A binder for this site on a PAS domain-containing protein from Lactobacillus delbrueckii faces a mixed surface. Nonpolar side chains lie among glutamines, lysines and glutamates, across a β-sheet and its neighbouring loops and helix. The problem is to cover the greasy parts without stripping water from polar groups that then find no partner.

The target sequence is: MKKRSKQAELAKIAQSEAPIALYQSKSKQIKAIAVSKGLCELYGLPAAELKQLLEQDLFAGLHLDDQPGVQADLTSFTNRDSSGYQSIYRIKLPGQEDYVLFQAQGKFLEDTDCFLVWYTEIVDQPPAGPDHG

The starting design, a helical minibinder of 71 residues, is: DSSPVSYFSFFFEFVDSLLDRFRSGGFGSRRDFLREFRRFRRILIRRYGVSERTIRHMREILLLLIDLFGV

Modelled complex:
């Protein structure tokens, strides 16, 4: 069985093209441990700046009307009241004028205080049915 | 009835179901996860028209979670 270091696992996350981040939930604080290439590309920021942004304000750019629902979803998840995190919200990305729709899904890594979140912008999905005007 | 975002919730539920089968002894290897992912992928493409880019991201996330859970 190969030994895996924490650094090797963090490097795999950091190198992923999927837009993901690893967080640690400790003492009612959330720290951004790693952000992927895919997430940096989605936000248009280098990794160091993106980690700092998310640590300062996990909800940076989030539409004010969506903040209470997203906060409630995250709180329920980090309190382990739900088995997975899921939120859909409007966000204004750095340097953008318009809101886009994001979906975030998260899962705790077993026996840890760390959770992985997958982010998707809802523009890559085909419509549910044919569009006929 | 499906919306443009509903298949994302299917993915993490799918992952959880596979991890549960692994913990209960129903799976033995990483190959079993990938076999089930190919079946799930077919549903996503046929039923929801999910892009190949999104499918590739899902596969990367699945493999990452397998590694992190010590499968």
């Amino acid at each position: 069985m190969k030994k895996r270091s924490k650094q090797a696992e963090l490097a795999k996350i950091a190198q992923s093209e999927a837009p993901i981040a690893l967080y640690q939930s400790k003492s009612k604080q959330i720290k951004a441990i790693a952000v992927s290439k895919g997430l940096c590309e989605l936000y248009g920021l280098p990794a160091a700046e993106l980690k700092q942004l998310l640590e300062q304000d996990l909800f940076a750019g989030l539409h004010l009307d969506d903040q209470p629902g997203v906060q409630a979803d995250l709180t329920s998840f980090t309190n382990r009241d739900s088995s997975g995190y899921q939120s859909i919200y409007r966000i204004k990305l750095p340097g953008q004028e318009d809101y886009v729709l994001f979906q975030a899904q998260g899962k705790f890594l077993e026996d840890t205080d760390c959770f992985l979140v997958w982010y998707t912008e809802i523009v890559d999905q085909p419509p549910a049915g044919p569009d006929h005007g | 009835d499906s919306s443009p975002v509903s298949y994302f919730s299917f993915f993490f539920e799918f992952v959880d179901s596979l991890l549960d089968r692994f913990r209960s002894g129903g799976f033995g290897s990483r190959r079993d996860f990938l076999r089930e992912f190919r079946r799930f992928r077919r549903i996503l493409i046929r039923r929801y028209g999910v892009s190949e880019r999104t499918i590739r991201h899902m596969r990367e996330i699945l493999l990452l979670l397998i590694d992190l859970f010590g499968v």

All structures and binding outcomes here come from a predictive model, and none is measured experimentally. The binder meets the target through its first and third helices, and each round applies its swaps to the running best binder.

## Round 1: positions 4 and 8

Pro4→Gln + Phe8→Leu gives a better predicted binder and becomes the running best. Proline hardly reaches the target, whereas glutamine hydrogen-bonds to the backbone of target Glu121 and Val123. Leucine preserves the phenylalanine's contacts with target Gln103, Gln105, Trp118 and Thr120. The added bonds may explain the gain, though neither swap is tested alone.

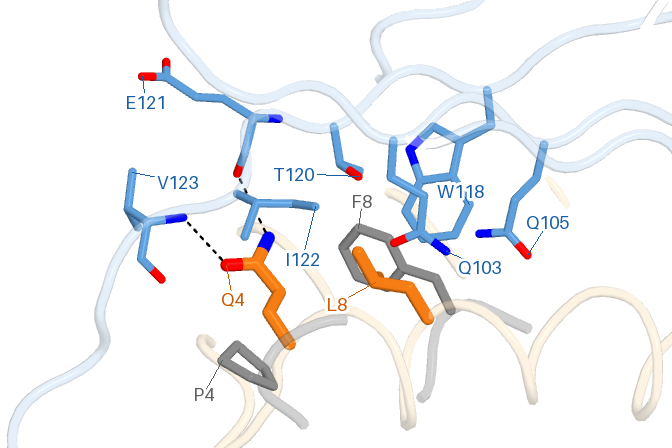
Pro4→Gln + Phe8→Leu, with old side chains gray, new ones orange and target residues, including Trp118, Glu121 and Val123, blue. These views use one predicted model apiece and draw its polar contacts as dashes; the text goes by what most predictions agree on, which may be fewer bonds.

## Round 2: positions 12 and 57

Phe12→Lys + His57→Asn makes a far poorer predicted binder. Lysine gives up the ring's contacts with target Gly106 and Lys107, and asparagine loses a hydrogen bond to the backbone of target Glu17. The binder shifts, and its Leu8 and Phe11 leave target Trp118, plausibly uncovering nonpolar surface.

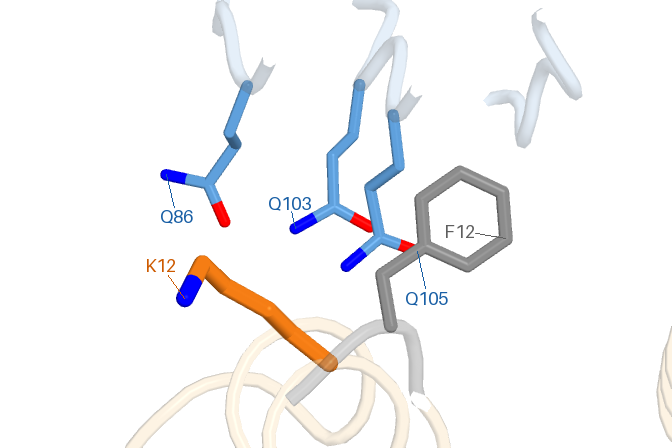
Phe12→Lys near target Gln86, Gln103 and Gln105, with the old binder laid onto the new pose.

## Round 3: positions 1, 64 and 68

With Asp1→Ser + Leu64→Ile + Leu68→His, the design is a better predicted binder, and all three swaps are kept. Histidine stays against target Leu109 while adding hydrogen bonds, impossible for a leucine side chain, to target Glu9 and the Glu110 backbone. Isoleucine reaches target Ile13 as well as Lys12. Binder position 1 remains unengaged.

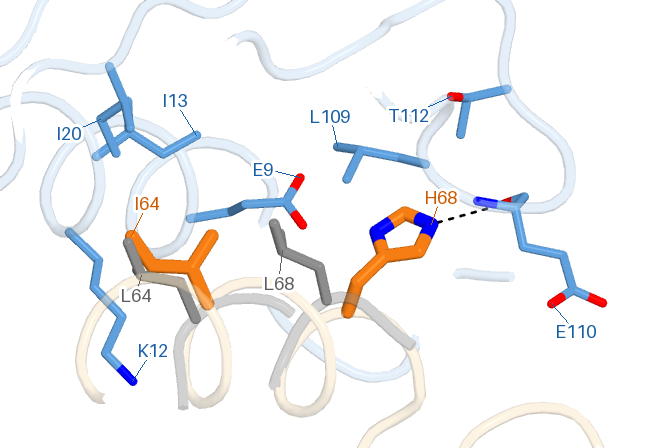
Leu64→Ile + Leu68→His among target Glu9, Lys12, Ile13, Leu109 and Glu110.

## Round 4: positions 9, 57 and 67

Ser9→Gln + His57→Asn + Asp67→Glu yields a poorer predicted binder. Each swap removes polar contacts: serine's hydrogen bonds to target Gln86 and Gln103, histidine's to target Glu17, and aspartate's salt bridge with target Lys12. Their separate costs are unresolved.

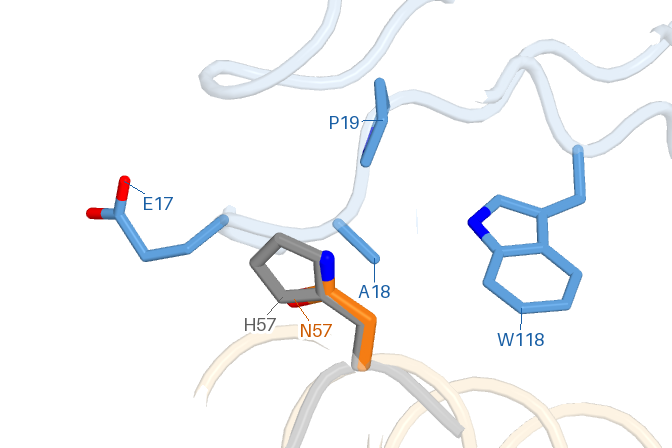
His57→Asn beside target Glu17, Ala18 and Pro19.

## Round 5: positions 60 and 69

After Glu60→Pro + Phe69→Leu, the design is a much poorer predicted binder. Glutamate's hydrogen bonds to target Ser16 and the Glu17 backbone disappear, and proline, lacking an amide hydrogen, may also strain the binder's third helix. Leucine, like phenylalanine, rests against target Glu110.

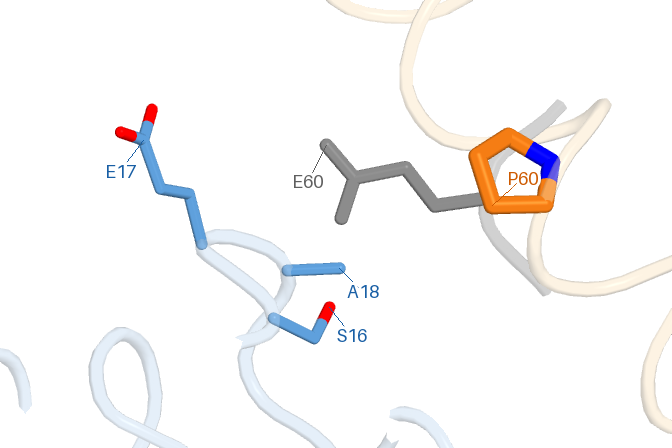
Glu60→Pro beside target Ser16, Glu17 and Ala18.

## Round 6: positions 8 and 65

Leu8→Pro + Leu65→Lys produces a poorer predicted binder. Proline forfeits leucine's contacts with target Gln103, Trp118 and Thr120, along with the backbone hydrogen bond to target Gln105. Lysine makes only glancing contacts, as its predecessor does, but brings a possibly unwelcome positive charge near target Lys107.

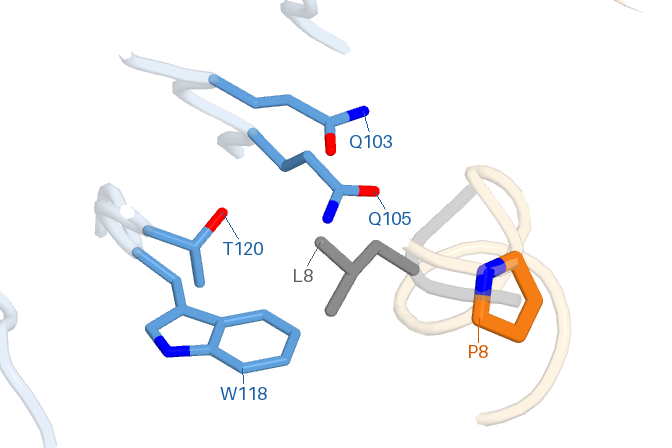
Leu8→Pro facing target Gln103, Gln105, Trp118 and Thr120.

## Round 7: positions 12 and 61

The Phe12→Leu + Ile61→Leu variant is a poorer predicted binder. Binder residue 12 moves from target Gln105, Gly106 and Lys107 to Trp118, while binder residue 61 exchanges target Ala18 and Ile20 for Leu116. Both remain nonpolar, which suggests that shape matters as well as hydrophobicity.

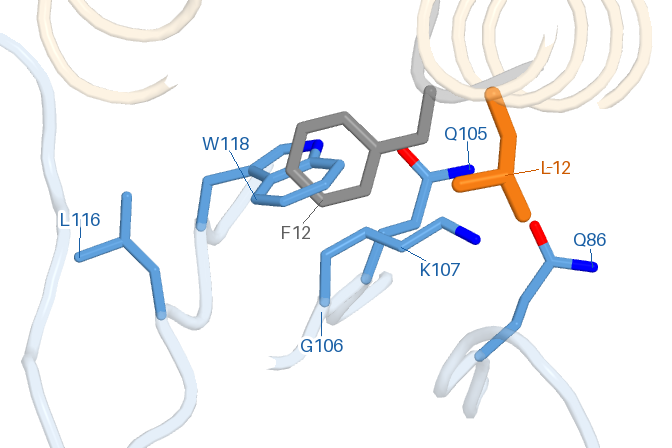
Phe12→Leu near target Gln105, Gly106, Lys107 and Trp118.

## Round 8: positions 23 and 54

Arg23→Val + Thr54→Ile gives a comparable predicted binder, so the running best stands. Valine drops the salt bridge with target Glu110, and isoleucine touches target Trp118 as threonine does. Either the bridge contributes little or the greasier side chain offsets its loss.

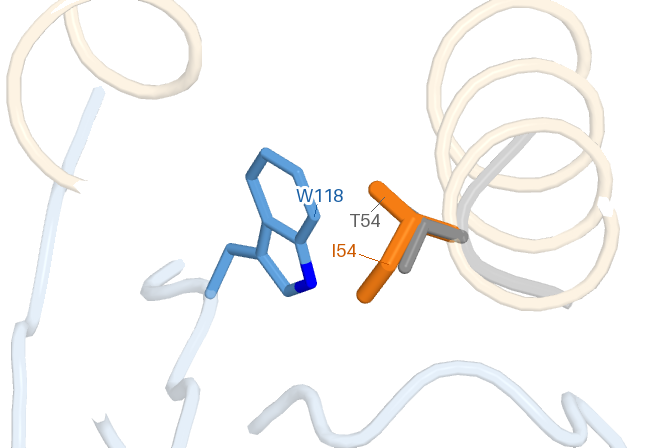
Thr54→Ile beside target Trp118.

## Round 9: positions 40 and 57

Phe40→His + His57→Asn is neither a better nor a poorer predicted binder and is set aside. Binder position 40 stays off the interface. Asparagine retains target Ala18 but releases Glu17 and Pro19, suggesting that histidine's wider contacts are dispensable.

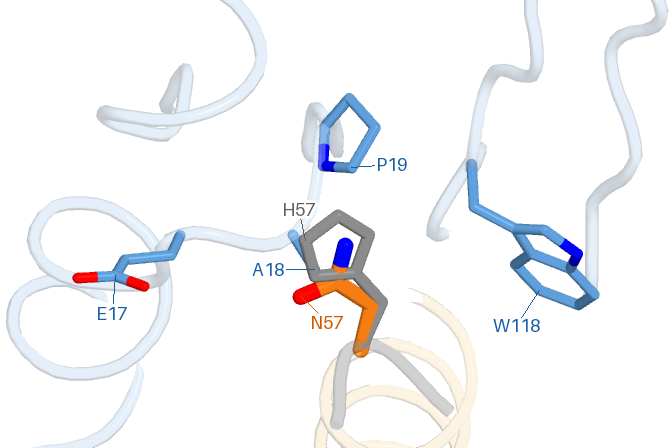
His57→Asn with target Glu17, Ala18, Pro19 and Trp118.

## Round 10: positions 5, 61 and 69

Val5→Thr + Ile61→Ser + Phe69→Tyr results in a far poorer predicted binder. Small, polar serine cannot reproduce isoleucine's fit against target Ala18, Ile20 and Trp118, and threonine loosens valine's contacts with target Ile88 and Ile122. Tyrosine's new hydrogen bonds to target Glu110 apparently fail to compensate.

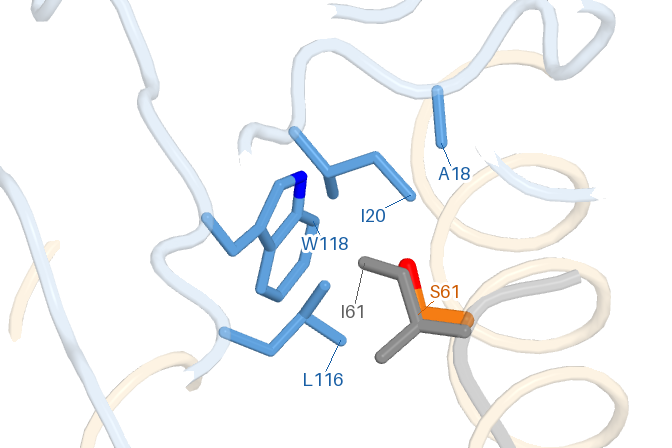
Ile61→Ser facing target Ala18, Ile20, Leu116 and Trp118.

## Round 11: positions 8 and 30

With Leu8→Ile + Arg30→Ala, the design is a similar predicted binder and is not adopted. Isoleucine keeps the contact with target Trp118 and the backbone bond to target Gln105, though it loses Gln103 and Thr120. Alanine removes a positive charge near target Lys12, without evident net benefit.

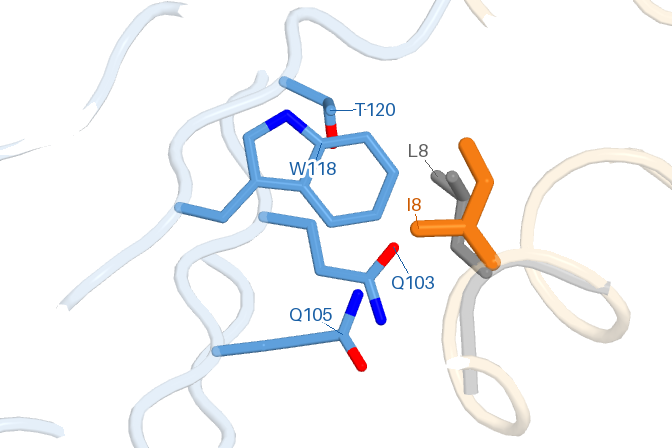
Leu8→Ile beside target Gln103, Gln105, Trp118 and Thr120.

## Round 12: positions 57 and 62

His57→Asn + Leu62→Ser makes a better predicted binder, the new running best. Asparagine again retains only target Ala18, and binder position 62 has no lasting target contact before or after. Elsewhere, binder Phe12 gains target Gly84 and Trp118 and binder Val15 gains target Lys107, while binder Ser9 loses its hydrogen bonds. The local contacts do not explain the gain; a resettling of the first helix might.

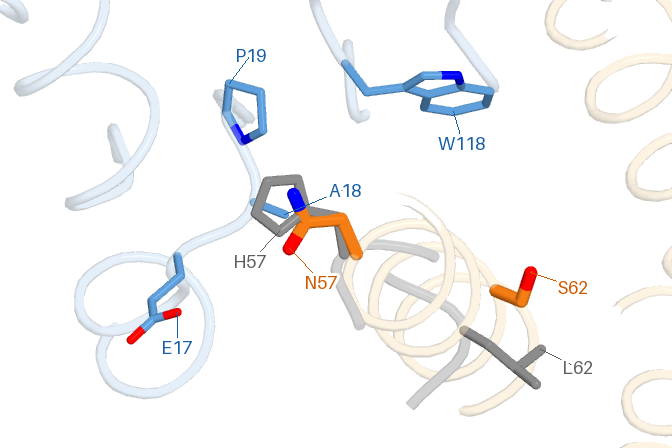
His57→Asn + Leu62→Ser with target Glu17, Ala18, Pro19 and Trp118.

## Round 13: positions 3 and 19

Ser3→Lys + Leu19→Phe leaves a roughly equivalent predicted binder and is not kept. Neither serine nor lysine engages the target. Phenylalanine takes over leucine's contact with target Lys107, whose long hydrocarbon stem can suit either, while binder Phe12 loses that contact.

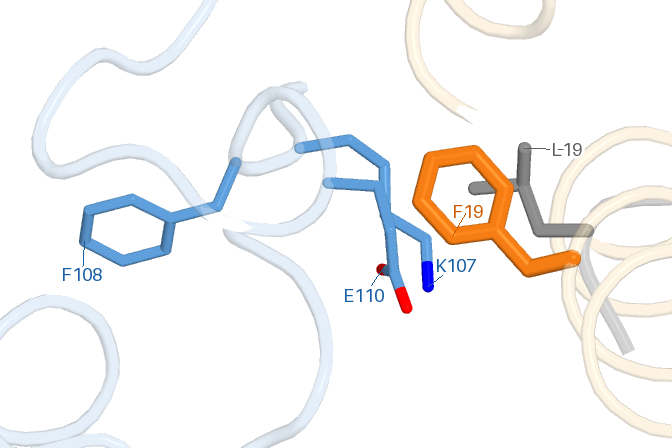
Leu19→Phe near target Lys107, Phe108 and Glu110.

## Round 14: positions 64 and 69

The Ile64→Met + Phe69→Lys design is a poorer predicted binder. Methionine extends beyond target Leu116 to Lys12, Ile13 and Ile20. However, lysine abandons the ring's contact with target Glu110, and binder His68 trades its hydrogen bond with target Glu9 for one to the Glu110 backbone. This rearrangement may outweigh methionine's reach.

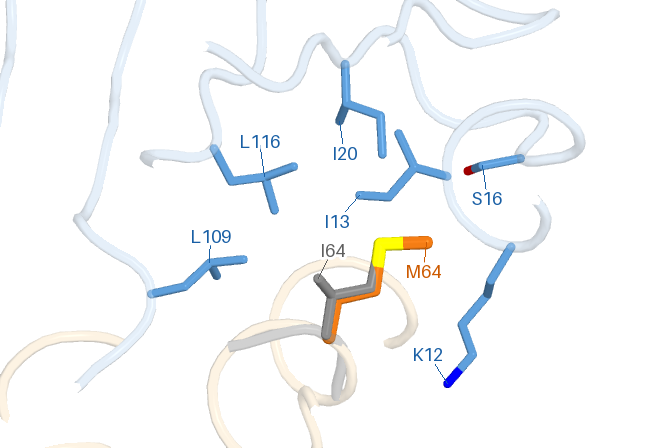
Ile64→Met among target Lys12, Ile13, Ile20 and Leu116.

## Round 15: positions 19 and 23

Leu19→Gln + Arg23→Tyr gives a much poorer predicted binder. Glutamine stays against target Lys107 and adds a hydrogen bond to the backbone of target Phe108, while tyrosine touches target Glu110 without arginine's salt bridge. Since losing that bridge is tolerated in round 8, glutamine's polarity or tyrosine's bulk may be responsible.

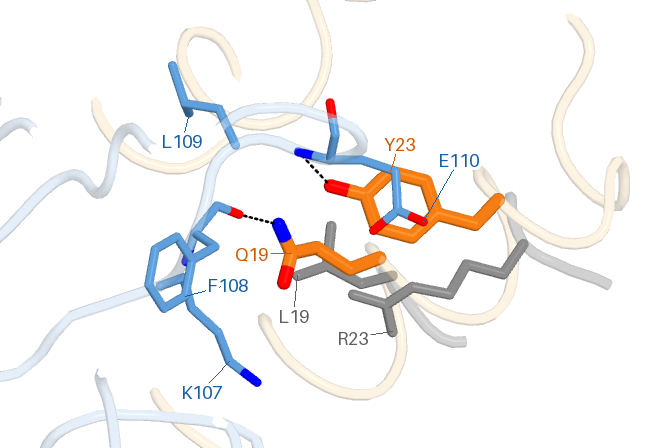
Leu19→Gln + Arg23→Tyr along target Lys107, Phe108, Leu109 and Glu110.

## Round 16: positions 5 and 12

Val5→Leu + Phe12→Arg yields a predicted binder on a par with the running best, which is retained. Arginine replaces the ring's broad contacts with a hydrogen-bonded contact to target Gln86. Leucine settles against target Ile122, and binder Ser2 and Ser3 gain hydrogen bonds to target Asp124, perhaps balancing the loss.

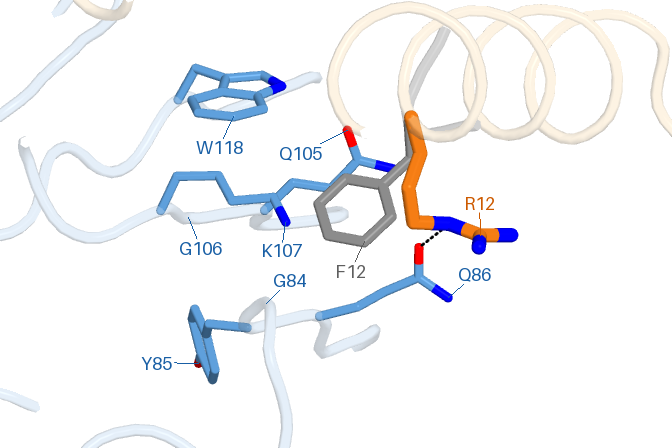
Phe12→Arg near target Gln86, Gln105, Lys107 and Trp118.

## Round 17: positions 9 and 65

Ser9→Val + Leu65→Glu turns the design into a far poorer predicted binder. Binder position 9 only grazes the target in either form. Leucine, by now, lies against target Lys107, Leu116 and Trp118, whereas glutamate merely brushes Lys107. The cost of burying a charge on this largely nonpolar patch is a likely cause.

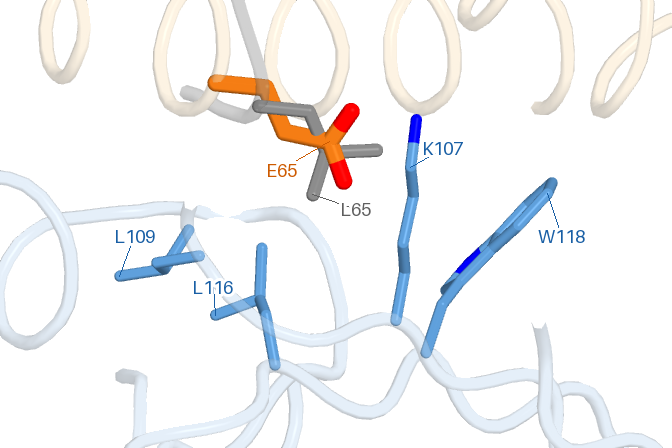
Leu65→Glu facing target Lys107, Leu109, Leu116 and Trp118.

## Round 18: positions 4 and 57

With Gln4→Glu + Asn57→Tyr, the design is about as good a predicted binder as before, and neither swap is kept. Glutamate, lacking glutamine's amide donor, loses the bonds to the backbone of target Glu121 and Val123. Tyrosine hydrogen-bonds to the backbone of target Glu17 and reaches Pro19, so the changes may cancel.

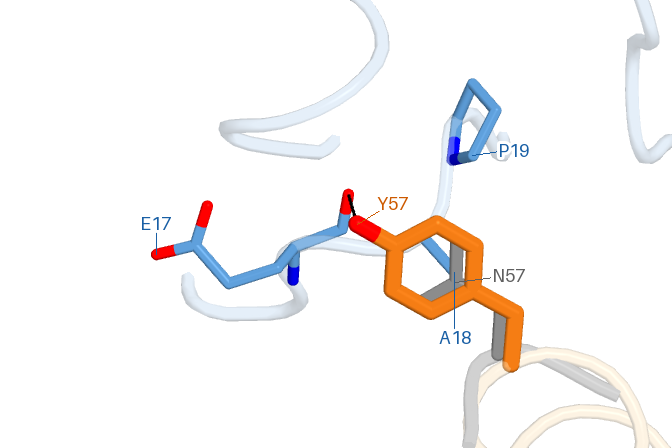
Asn57→Tyr beside target Glu17, Ala18 and Pro19.

## What the predictions favor

The overall best is the round 12 design, a far better predicted binder than the start. It carries Asp1→Ser + Pro4→Gln + Phe8→Leu + His57→Asn + Leu62→Ser + Leu64→Ile + Leu68→His.

Its sequence is: SSSQVSYLSFFFEFVDSLLDRFRSGGFGSRRDFLREFRRFRRILIRRYGVSERTIRNMREISLILIDHFGV

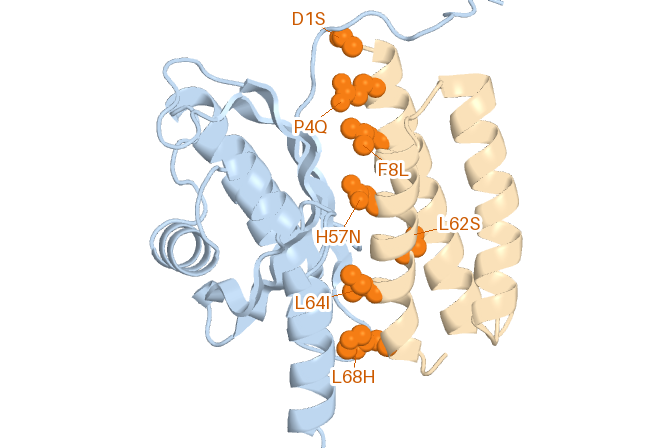
The final complex, with the target pale blue, the binder pale orange and side chains that differ from the start as orange spheres.

Because the swaps come in groups, preferences at single positions are inferences. The predictions favor a nonpolar centre, with binder Phe11, Phe12, Ile61 and Leu65 around target Trp118. Beside it, the binder is suited by leucine or isoleucine at position 8, isoleucine at 64, and a hydrophobic residue at 19 against target Lys107. At the rim, the predictions favor hydrogen-bonding side chains: binder Gln4 for the backbone of target Glu121 and Val123, binder Glu60 for target Ser16, and binder His68 for target Glu9. Binder position 57 accepts histidine, asparagine or tyrosine.

The predictions disfavor binders with proline at helical positions 8 or 60, either charge at 65, or serine or leucine at 61. Every tested replacement of binder Phe69 accompanies a decline, as do lysine and leucine at position 12, although arginine is tolerated there in one pairing. Extra hydrogen bonds do not rescue the designs that put polar side chains at binder positions 19 or 61, so this target appears to want its nonpolar contacts preserved first and polar partners placed around them.